User: How can a nanobody fill an aromatic pocket while also satisfying the backbone groups and charges around its rim? The target is a fungal FK506-binding protein 1.

Target sequence: MSEVIEGNVKIDRISPGDGATFPKTGDLVTIHYTGTLENGQKFDSSVDRGSPFQCNIGVGQVIKGWDVGIPKLSVGEKARLTIPGPYAYGPRGFPGLIPPNSTLVFDVELLKVN

Starting nanobody: QVQLQESGGGLVQPGGSLRLSCAASGFTFSDYNMSWVRQAPEKGLEWVSTIRADDGSTYYKDSVKGRFTVSRDNAKNTLYLQMNSLKPEDAAQYYCARLDFDDYHPVSLKYGLRGQGTQVTVSS

A model of the two together, with the target as the first chain:
């Protein structure tokens, strides 16, 4: 089921989580992800590295689409986040990796909160 | 030369206020998200507040929310932190930091440039 939130970030839920444990602002989240450009080209994956990624969520440590999207997931949930350029890398992009104004697609699994 | 310089620290009583400033030079200040971080004795570096370049959204550590206000003046290349209702636990060396995208985890931001800091002391 698809939902659209702040910034036109789209959430497509793939596999439910516990439905109870949602990240709060500033919580430490542990996530596996695979990020692709809109054309399907992979630019990064914690799954490929075999090591989950951690960050404090909702506090500007990651791209804005994650800060608004990840808190909507519960622990154990798998989802696809489709993040328009303004909530990703914007007009600057990430030179050599992400073109300007790119919409990004992230398949994410929220493994742990705190 | 690319530089951040903090100022405005000092000694205040509990409940007092300070306004910190961070002057930026040598880069396009308006392009970068900026943070305030602090370090107290016996503690590691602690995130305090972030302000985004794109839309000015602000974020705060829970313990300072409602007491501290981060702002920026892009015309003056200056970042500010208004600190009200200061508590002894707020005493620390305060740094402003420029956030850069992380080459190893592109979704994340890292502190790519940091100043020398300014000391905030809260007497009990």
């Amino acid at each position: 089921m698809s939902e659209v939130i702040e910034g036109n970030v789209k959430i497509d839920r793939i596999s439910p989580g516990d439905g109870a444990t949602f990240p709060k602002t500033g919580d430490l989240v542990t996530i596996h992800y695979t990020g692709t450009l809109e054309n399907g080209q992979k630019f990064d994956s914690s799954v490929d590295r075999g090591s989950p990624f951690q960050c404090n969520i909702g506090v500007g440590q990651v791209i804005k689409g994650w800060d608004v999207g990840i808190p909507k997931l519960s622990v154990g949930e798998k989802a696809r986040l489709t993040i328009p350029g303004p909530y990703a890398y914007g007009p600057r992009g990430f030179p050599g990796l992400i073109p300007p104004n790119s919409t990004l697609v992230f398949d994410v699994e929220l493994l742990k909160v705190n | 030369q690319v530089q951040l310089q903090e100022s405005g620290g000092g000694l205040v009583q509990p409940g007092g206020s300070l306004r910190l400033s961070c002057a930026a030079s040598g880069f396009t200040f308006s392009d970068y998200n900026m943070s305030w971080v602090r370090q107290a004795p016996e503690k590691g570096l602690e995130w305090v507040s972030t302000i985004r370049a794109d839309d000015g959204s602000t974020y705060y550590k829970d313990s300072v929310k409602g007491r501290f206000t981060v702002s920026r003046d892009n015309a003056k290349n200056t970042l500010y932190l208004q600190m009200n209702s200061l508590k002894p636990e707020d005493a620390a060396q305060y740094y402003c930091a420029r956030l850069d995208f992380d080459d190893y985890h592109p979704v994340s931001l890292k502190y790519g440039l940091r100043g020398q800091g300014t000391q905030v002391t809260v007497s009990s």

Advisor: It has to combine nonpolar packing with well-placed polar groups. Every structure and binding effect here is computed, not measured. Numbering runs sequentially along each chain, with no antibody scheme. In the starting design, our first lead, CDR3 puts Pro106 and Val107 into the pocket, while CDR2 meets target residues Gly58 to Gly60 and Lys64.

User: Does Y59W/L99Y/F101M/L109N retain, exceed or fall short of the starting design's binding?

Advisor: It is predicted to fall far short. Originally, binder Tyr59 covers target Gly58 to Gly60, Leu99 grazes target Gly60, Phe101 meets target Ile63, Tyr89 and Phe94, and Leu109 lies against target Gln61. The variant has no reliable pose, so added bulk and lost packing cannot be separated as causes.

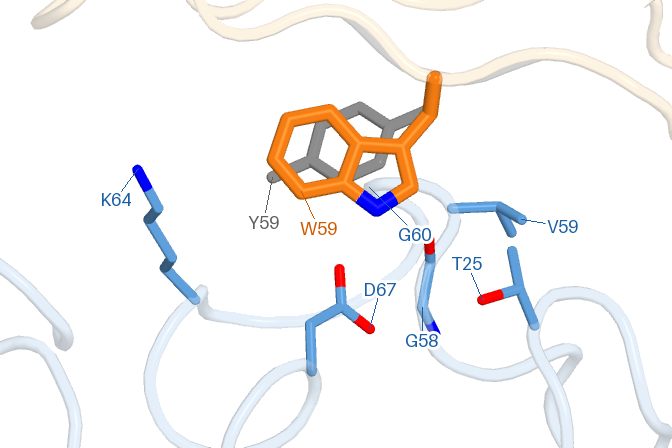
Y59W, overlaid on the earlier pose near target Gly58, Val59 and Gly60, with the old side chain gray, the new orange and target residues blue. Only one of the repeated predictions is pictured each time, with dashes for its possible hydrogen bonds; the description keeps to bonds found in a majority of the models.

User: Does V107P hurt binding?

Advisor: Yes, predicted binding suffers greatly. Binder Val107 nestles against target Phe53, Trp66 and Phe106, and its backbone hydrogen-bonds to target Ile63 and Tyr89. Proline's ring may constrain this version of CDR3 unfavorably, but no dependable structure shows how.

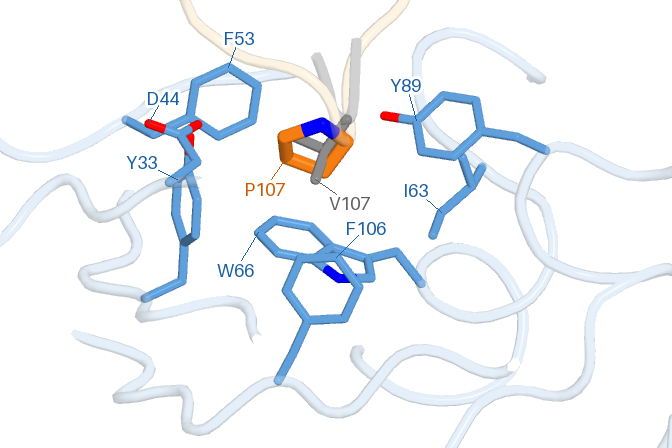
V107P among target Phe53, Ile63, Trp66, Tyr89 and Phe106.

User: Does D31R/Y59L/V107L/L109H bind more tightly than the current lead?

Advisor: No, much less tightly, by prediction. Binder Asp31 only brushes target Arg92, but the other mutations replace residues resting on target Val59, the pocket and target Gln61. Leucine might fit the pocket less well than compact valine, though nothing isolates that effect and the pose is uncertain.

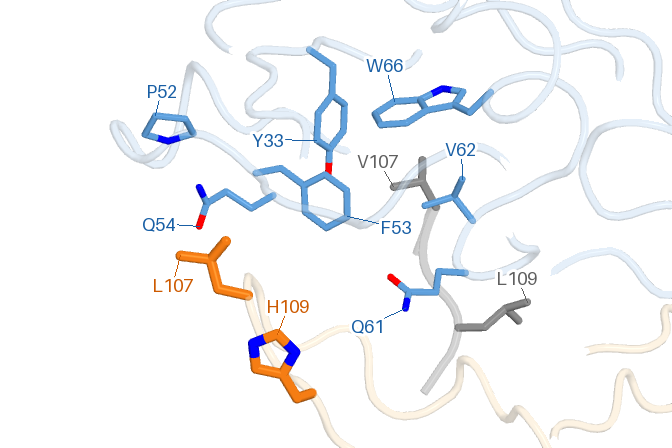
V107L and L109H, overlaid on the earlier pose near target Phe53, Gln61 and Trp66.

User: Is binding preserved in D55T/V107G?

Advisor: No, it is predicted to drop sharply, with no settled pose. Threonine cannot keep binder Asp55's salt bridge to target Lys64, and glycine offers the aromatic pocket no side chain. Either loss could contribute.

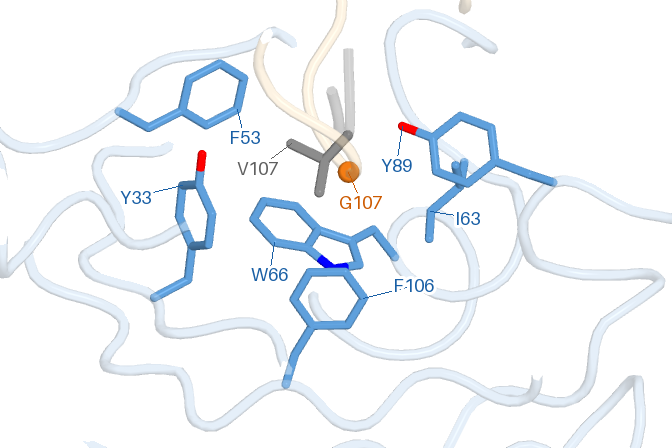
V107G beside target Phe53, Trp66 and Phe106.

User: Does T50L match, exceed or fall short of the current lead?

Advisor: Its computed binding falls far short. Binder Thr50, in CDR2, lightly touches target Val59 and Gly60. A longer side chain may crowd that loop or its own neighbors, although the variant cannot be placed reliably.

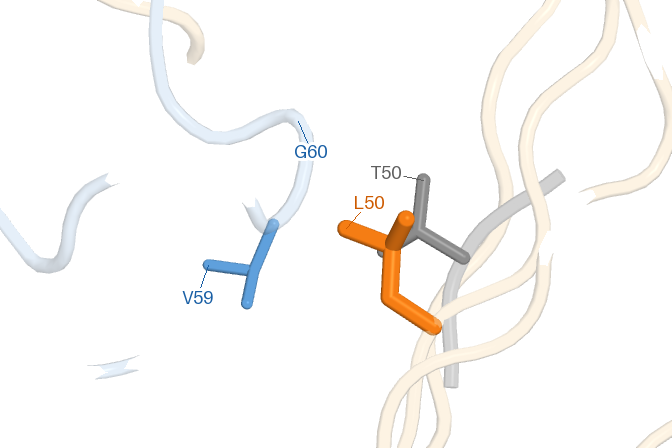
T50L beside target Val59 and Gly60.

User: Would R52Q/Y59S/F101Y/D102E harm binding?

Advisor: Yes, modelled binding suffers badly. Binder Arg52 rests against target Lys64 despite their like charges, and binder Tyr59 covers the loop around target Val59 with a ring that serine lacks. Binder Phe101 and, marginally, Asp102 touch target Phe94. The pose is untrustworthy, and no single mutation can take the blame.

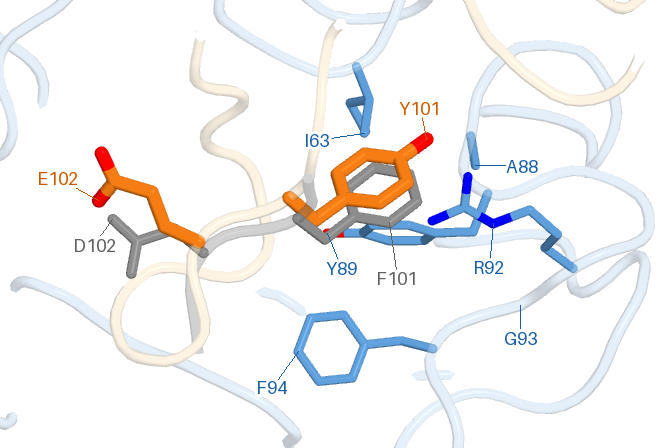
F101Y and D102E near target Tyr89, Arg92 and Phe94.

User: Is D103K a tighter binder than the current lead?

Advisor: No, it is predicted to bind about as tightly. Aspartate and lysine at this CDR3 position both just skim target Phe94, suggesting that charge matters little here. The mutation is not carried forward.

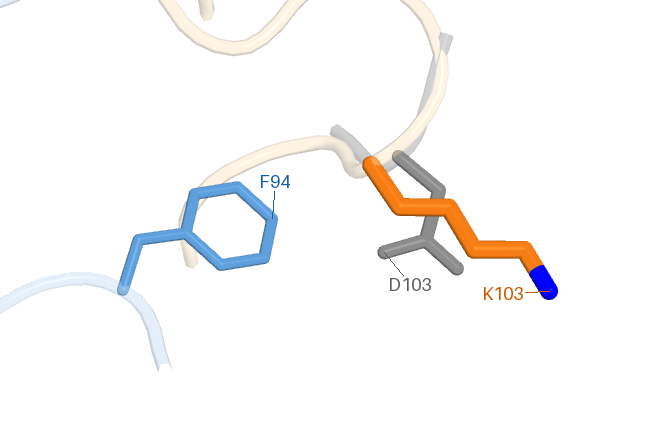
D103K beside target Phe94.

User: Does Y32N/R52K/D55L/L109N preserve binding?

Advisor: No, expected binding is greatly reduced. Binder Tyr32 only grazes target Arg92, and R52K keeps its charge. However, D55L removes an acidic partner for target Lys64, and L109N makes the side chain against target Gln61 polar. Those are plausible costs, though the new contacts are unresolved.

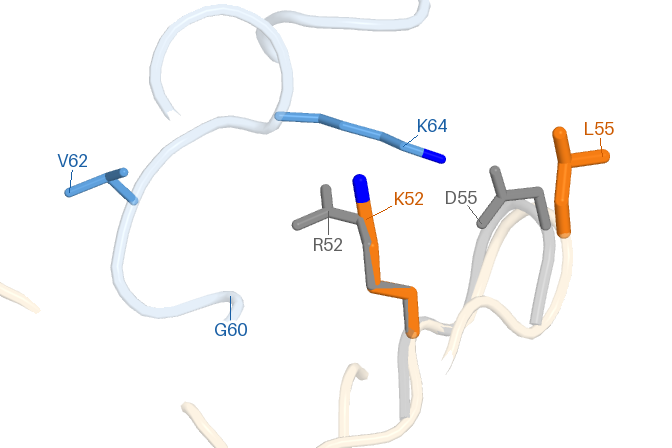
R52K and D55L, overlaid on the earlier pose near target Gly60, Val62 and Lys64.

User: Where does D31T/R52N/L99K/L109D stand against the current lead?

Advisor: Far below it in predicted binding. It shortens binder residue 52 beside target Lys64, alters a faint contact with target Arg92, and puts charges in place of the leucines near target Gly60 and Gln61. Burying those charges could be costly, but no clear pose confirms it.

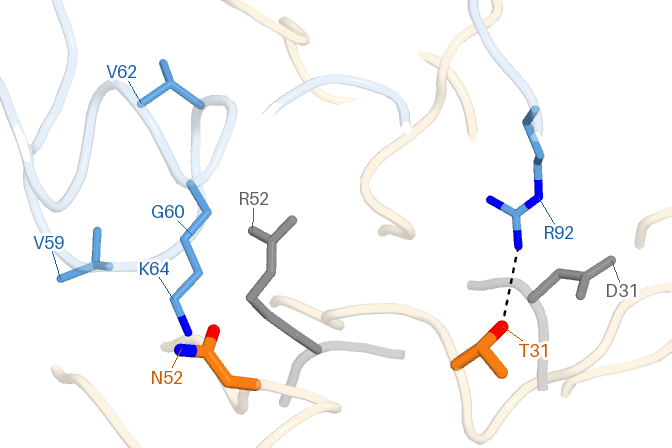
R52N and D31T with target Val62, Lys64 and Arg92.

User: Before D102E goes on an order sheet, does it hurt binding?

Advisor: Yes, severely, according to the prediction, which finds no convincing pose. Binder Asp102 hardly touches target Phe94, and glutamate adds just one methylene. The contacts do not explain this loss; an effect on CDR3's shape is possible.

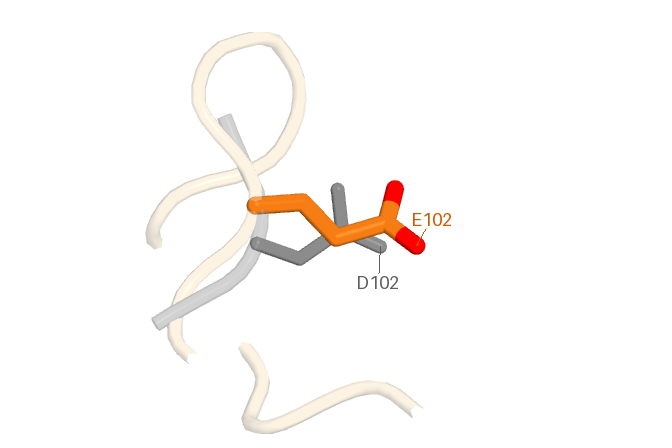
D102E, with no target residue close enough to be drawn.

User: Does T50Q tighten binding?

Advisor: No, computed binding is weaker, though the drop is smaller than with leucine. The pose is again uncertain. Both a polar and a nonpolar replacement lose ground, suggesting that the space near target Val59 and Gly60 suits threonine's compact shape.

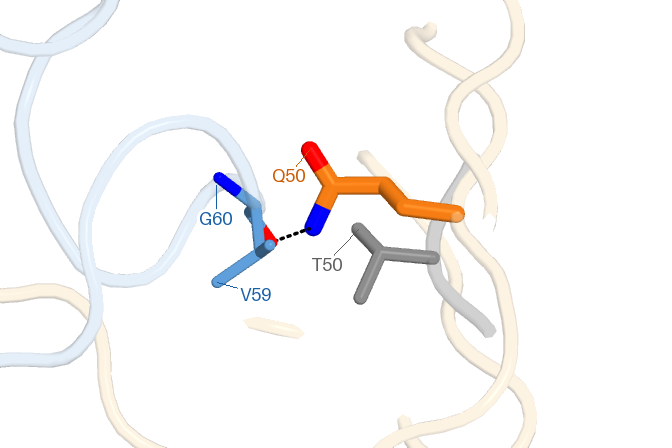
T50Q next to target Val59 and Gly60.

User: Is binding maintained with R52Y/F101H/D102L/V107K?

Advisor: No, it is predicted to fall steeply. V107K asks a charged side chain to replace valine among target Phe53, Trp66 and Phe106, probably an expensive exchange. The variant also puts a ring beside target Lys64, makes binder residue 101 more polar near target Tyr89 and Phe94, and replaces the apparently sensitive binder Asp102. Its pose is unresolved, and any of these could contribute.

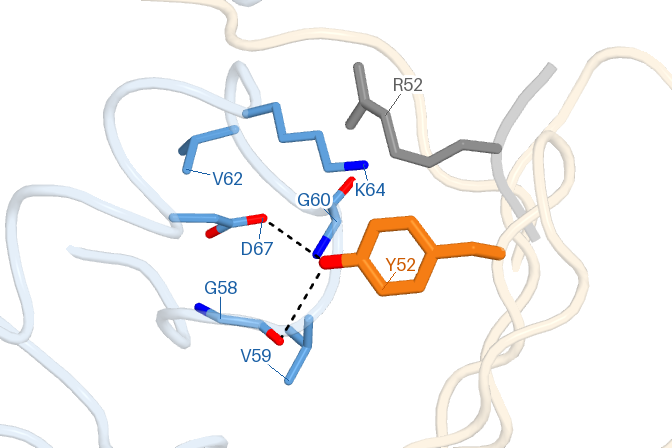
R52Y near target Val62, Lys64 and Asp67.

User: Does S108L equal, beat or trail the current lead?

Advisor: It trails in predicted binding. Binder Ser108 sits against target Phe53, between two binder residues that make backbone hydrogen bonds to the target. Leucine may be too bulky for that stretch, though its placement is unclear.

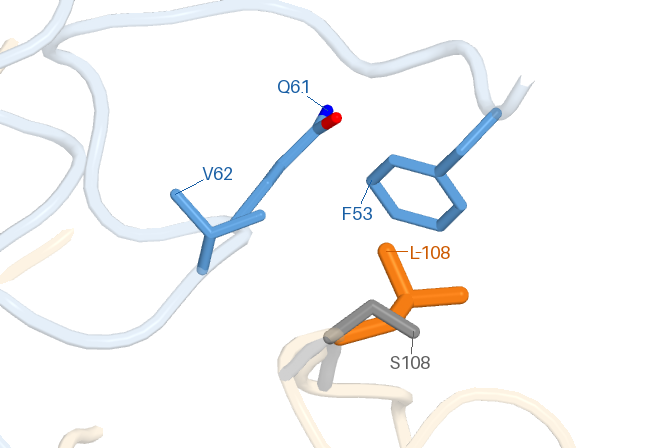
S108L near target Phe53, Gln61 and Val62.

User: Is there a binding cost to D103I/Y104E/H105M/V107A?

Advisor: Yes, the computed cost is large. Binder Asp103 makes only glancing contact with target Phe94, as binder Tyr104 does with target Asp44 and Arg49. Binder His105 leans on target Phe53, and binder Val107 occupies the pocket. Alanine may leave that pocket underfilled, but with four mutations and no firm pose, this remains an inference.

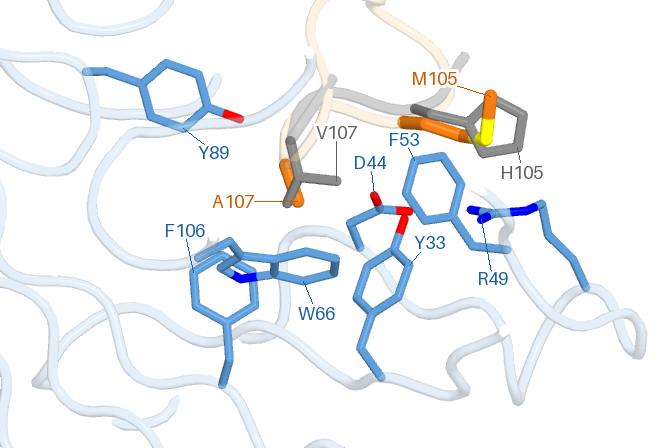
V107A and H105M near target Tyr33, Arg49, Phe53 and Trp66.

User: Does N33Q/L109Y bind more tightly than the current lead?

Advisor: Yes, it is predicted to bind much more tightly, and it becomes the current lead. Binder Asn33, in CDR1, has no consistent target contact, whereas the longer glutamine hydrogen-bonds to the backbone of target Gly60. Binder Tyr109 keeps leucine's backbone hydrogen bond and packing with target Gln61, and also reaches target Val62. Elsewhere, binder Tyr32 settles against target Arg92. The extra reach of both new side chains plausibly helps grip this target loop, but neither mutation is seen alone.

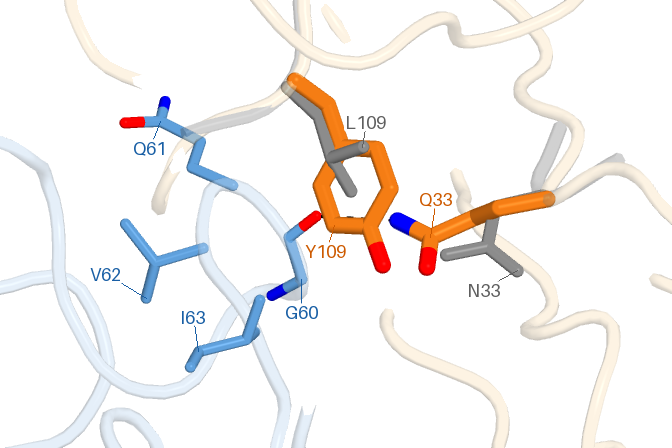
L109Y and N33Q along target Gly60, Gln61, Val62 and Ile63.

User: Is binding preserved when F101Y is added to the current lead?

Advisor: Preserved and improved, by prediction, so the mutation is carried forward. In this background, binder Phe101 contacts target Tyr89 and Phe94. Tyrosine keeps both, adds packing against target Arg92 and Pro95, and hydrogen-bonds to the backbone of target Gly93. The hydroxyl seems to supply a polar anchor without sacrificing the ring. The earlier losing variant with F101Y also contains D102E, which is damaging by itself, so a poor combination does not rule out each of its parts.

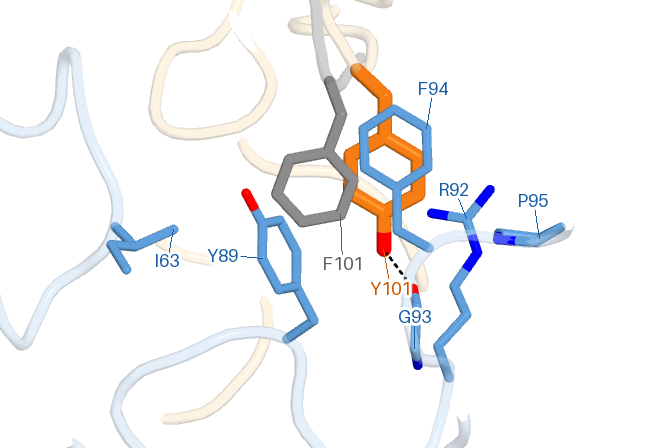
F101Y beside target Tyr89, Arg92, Gly93, Phe94 and Pro95.

User: Does S57D/L99M/H105N/V107P retain, exceed or fall short of the current lead's binding?

Advisor: It is predicted to exceed it, and all four mutations are kept. Binder Asp57 turns serine's hydrogen bond with target Lys64 into a salt bridge, although it lies near the like charge of target Glu6. Binder Met99 gives up leucine's faint touch on target Gly60. Binder Asn105 still lies against target Phe53, as histidine does, and adds hydrogen bonds to target Tyr33 and Arg49.

Binder Pro107 keeps valine's contacts with target Trp66 and Phe106 and the backbone hydrogen bond to target Ile63. It trades target Phe53 for Tyr33 and loses the hydrogen bond to target Tyr89, consistent with proline having no backbone NH. Binder Tyr109 also loses its packing against target Gln61.

The new polar contacts may outweigh those losses. Since V107P alone is strongly unfavorable in the starting design, proline either suits the altered loop better or has its cost paid by the other mutations.

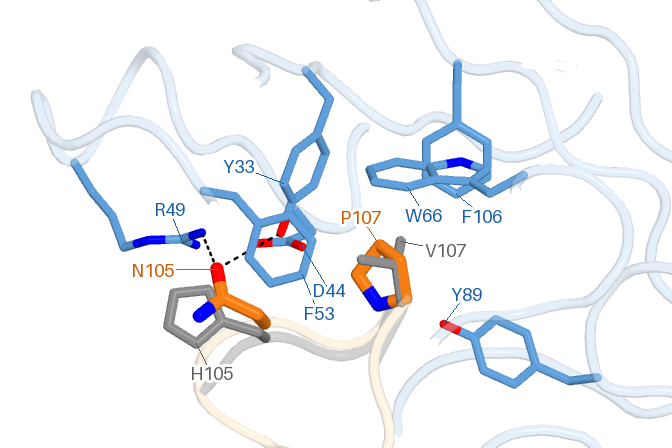
V107P and H105N among target Tyr33, Arg49, Phe53, Trp66 and Phe106.

User: Which design comes out best overall?

Advisor: The one carrying N33Q/S57D/L99M/F101Y/H105N/V107P/L109Y. Its predicted binding is far better than the starting design's, and its interface is modelled with confidence.

Final nanobody: QVQLQESGGGLVQPGGSLRLSCAASGFTFSDYQMSWVRQAPEKGLEWVSTIRADDGDTYYKDSVKGRFTVSRDNAKNTLYLQMNSLKPEDAAQYYCARMDYDDYNPPSYKYGLRGQGTQVTVSS

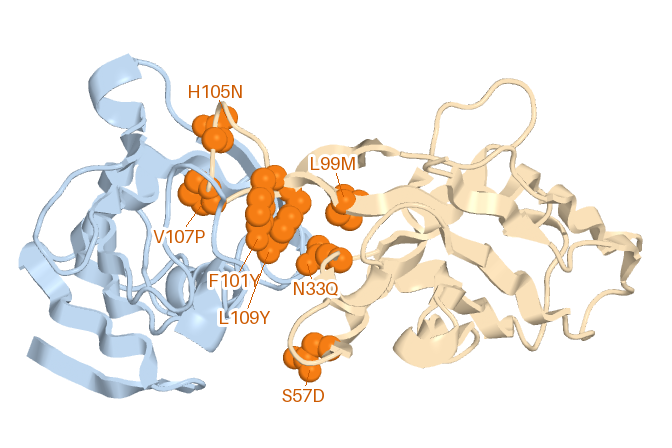
The whole final complex, with the target pale blue, the binder pale orange and the side chains that differ from the start as orange spheres.

User: What does this target want from a binder?

Advisor: The predictions favor a compact, nonpolar CDR3 tip in the pocket. Binder Pro106 meets target Asp44, Phe94 and Leu97, while residue 107 meets target Trp66 and Phe106, as valine or, in the final combination, proline. Backbone hydrogen bonds from binder positions 106, 107 and 109 to target Tyr89, Ile63 and Gln61, respectively, appear to hold that stretch in place.

Around the rim, they favor rings and hydrogen-bonding groups. Binder tyrosines at 59, 101 and 109 cover the target loops around Val59, Phe94 and Val62, with Tyr101 the only gain shown in isolation. Binder Gln33 reaches the backbone of target Gly60, and binder Asn105 pairs with target Tyr33 and Arg49. Aspartates at binder positions 55 and 57 answer target Lys64, while binder Arg52 forms a salt bridge with target Asp67 in the final model.

They disfavor larger side chains at binder positions 50 and 108, and even the conservative D102E. Variants with glycine, alanine, leucine or lysine at 107, or asparagine, aspartate or histidine at 109, also fare poorly, though always alongside other mutations. Proline at 107 is favored only with its accompanying changes, so it should not be transplanted alone.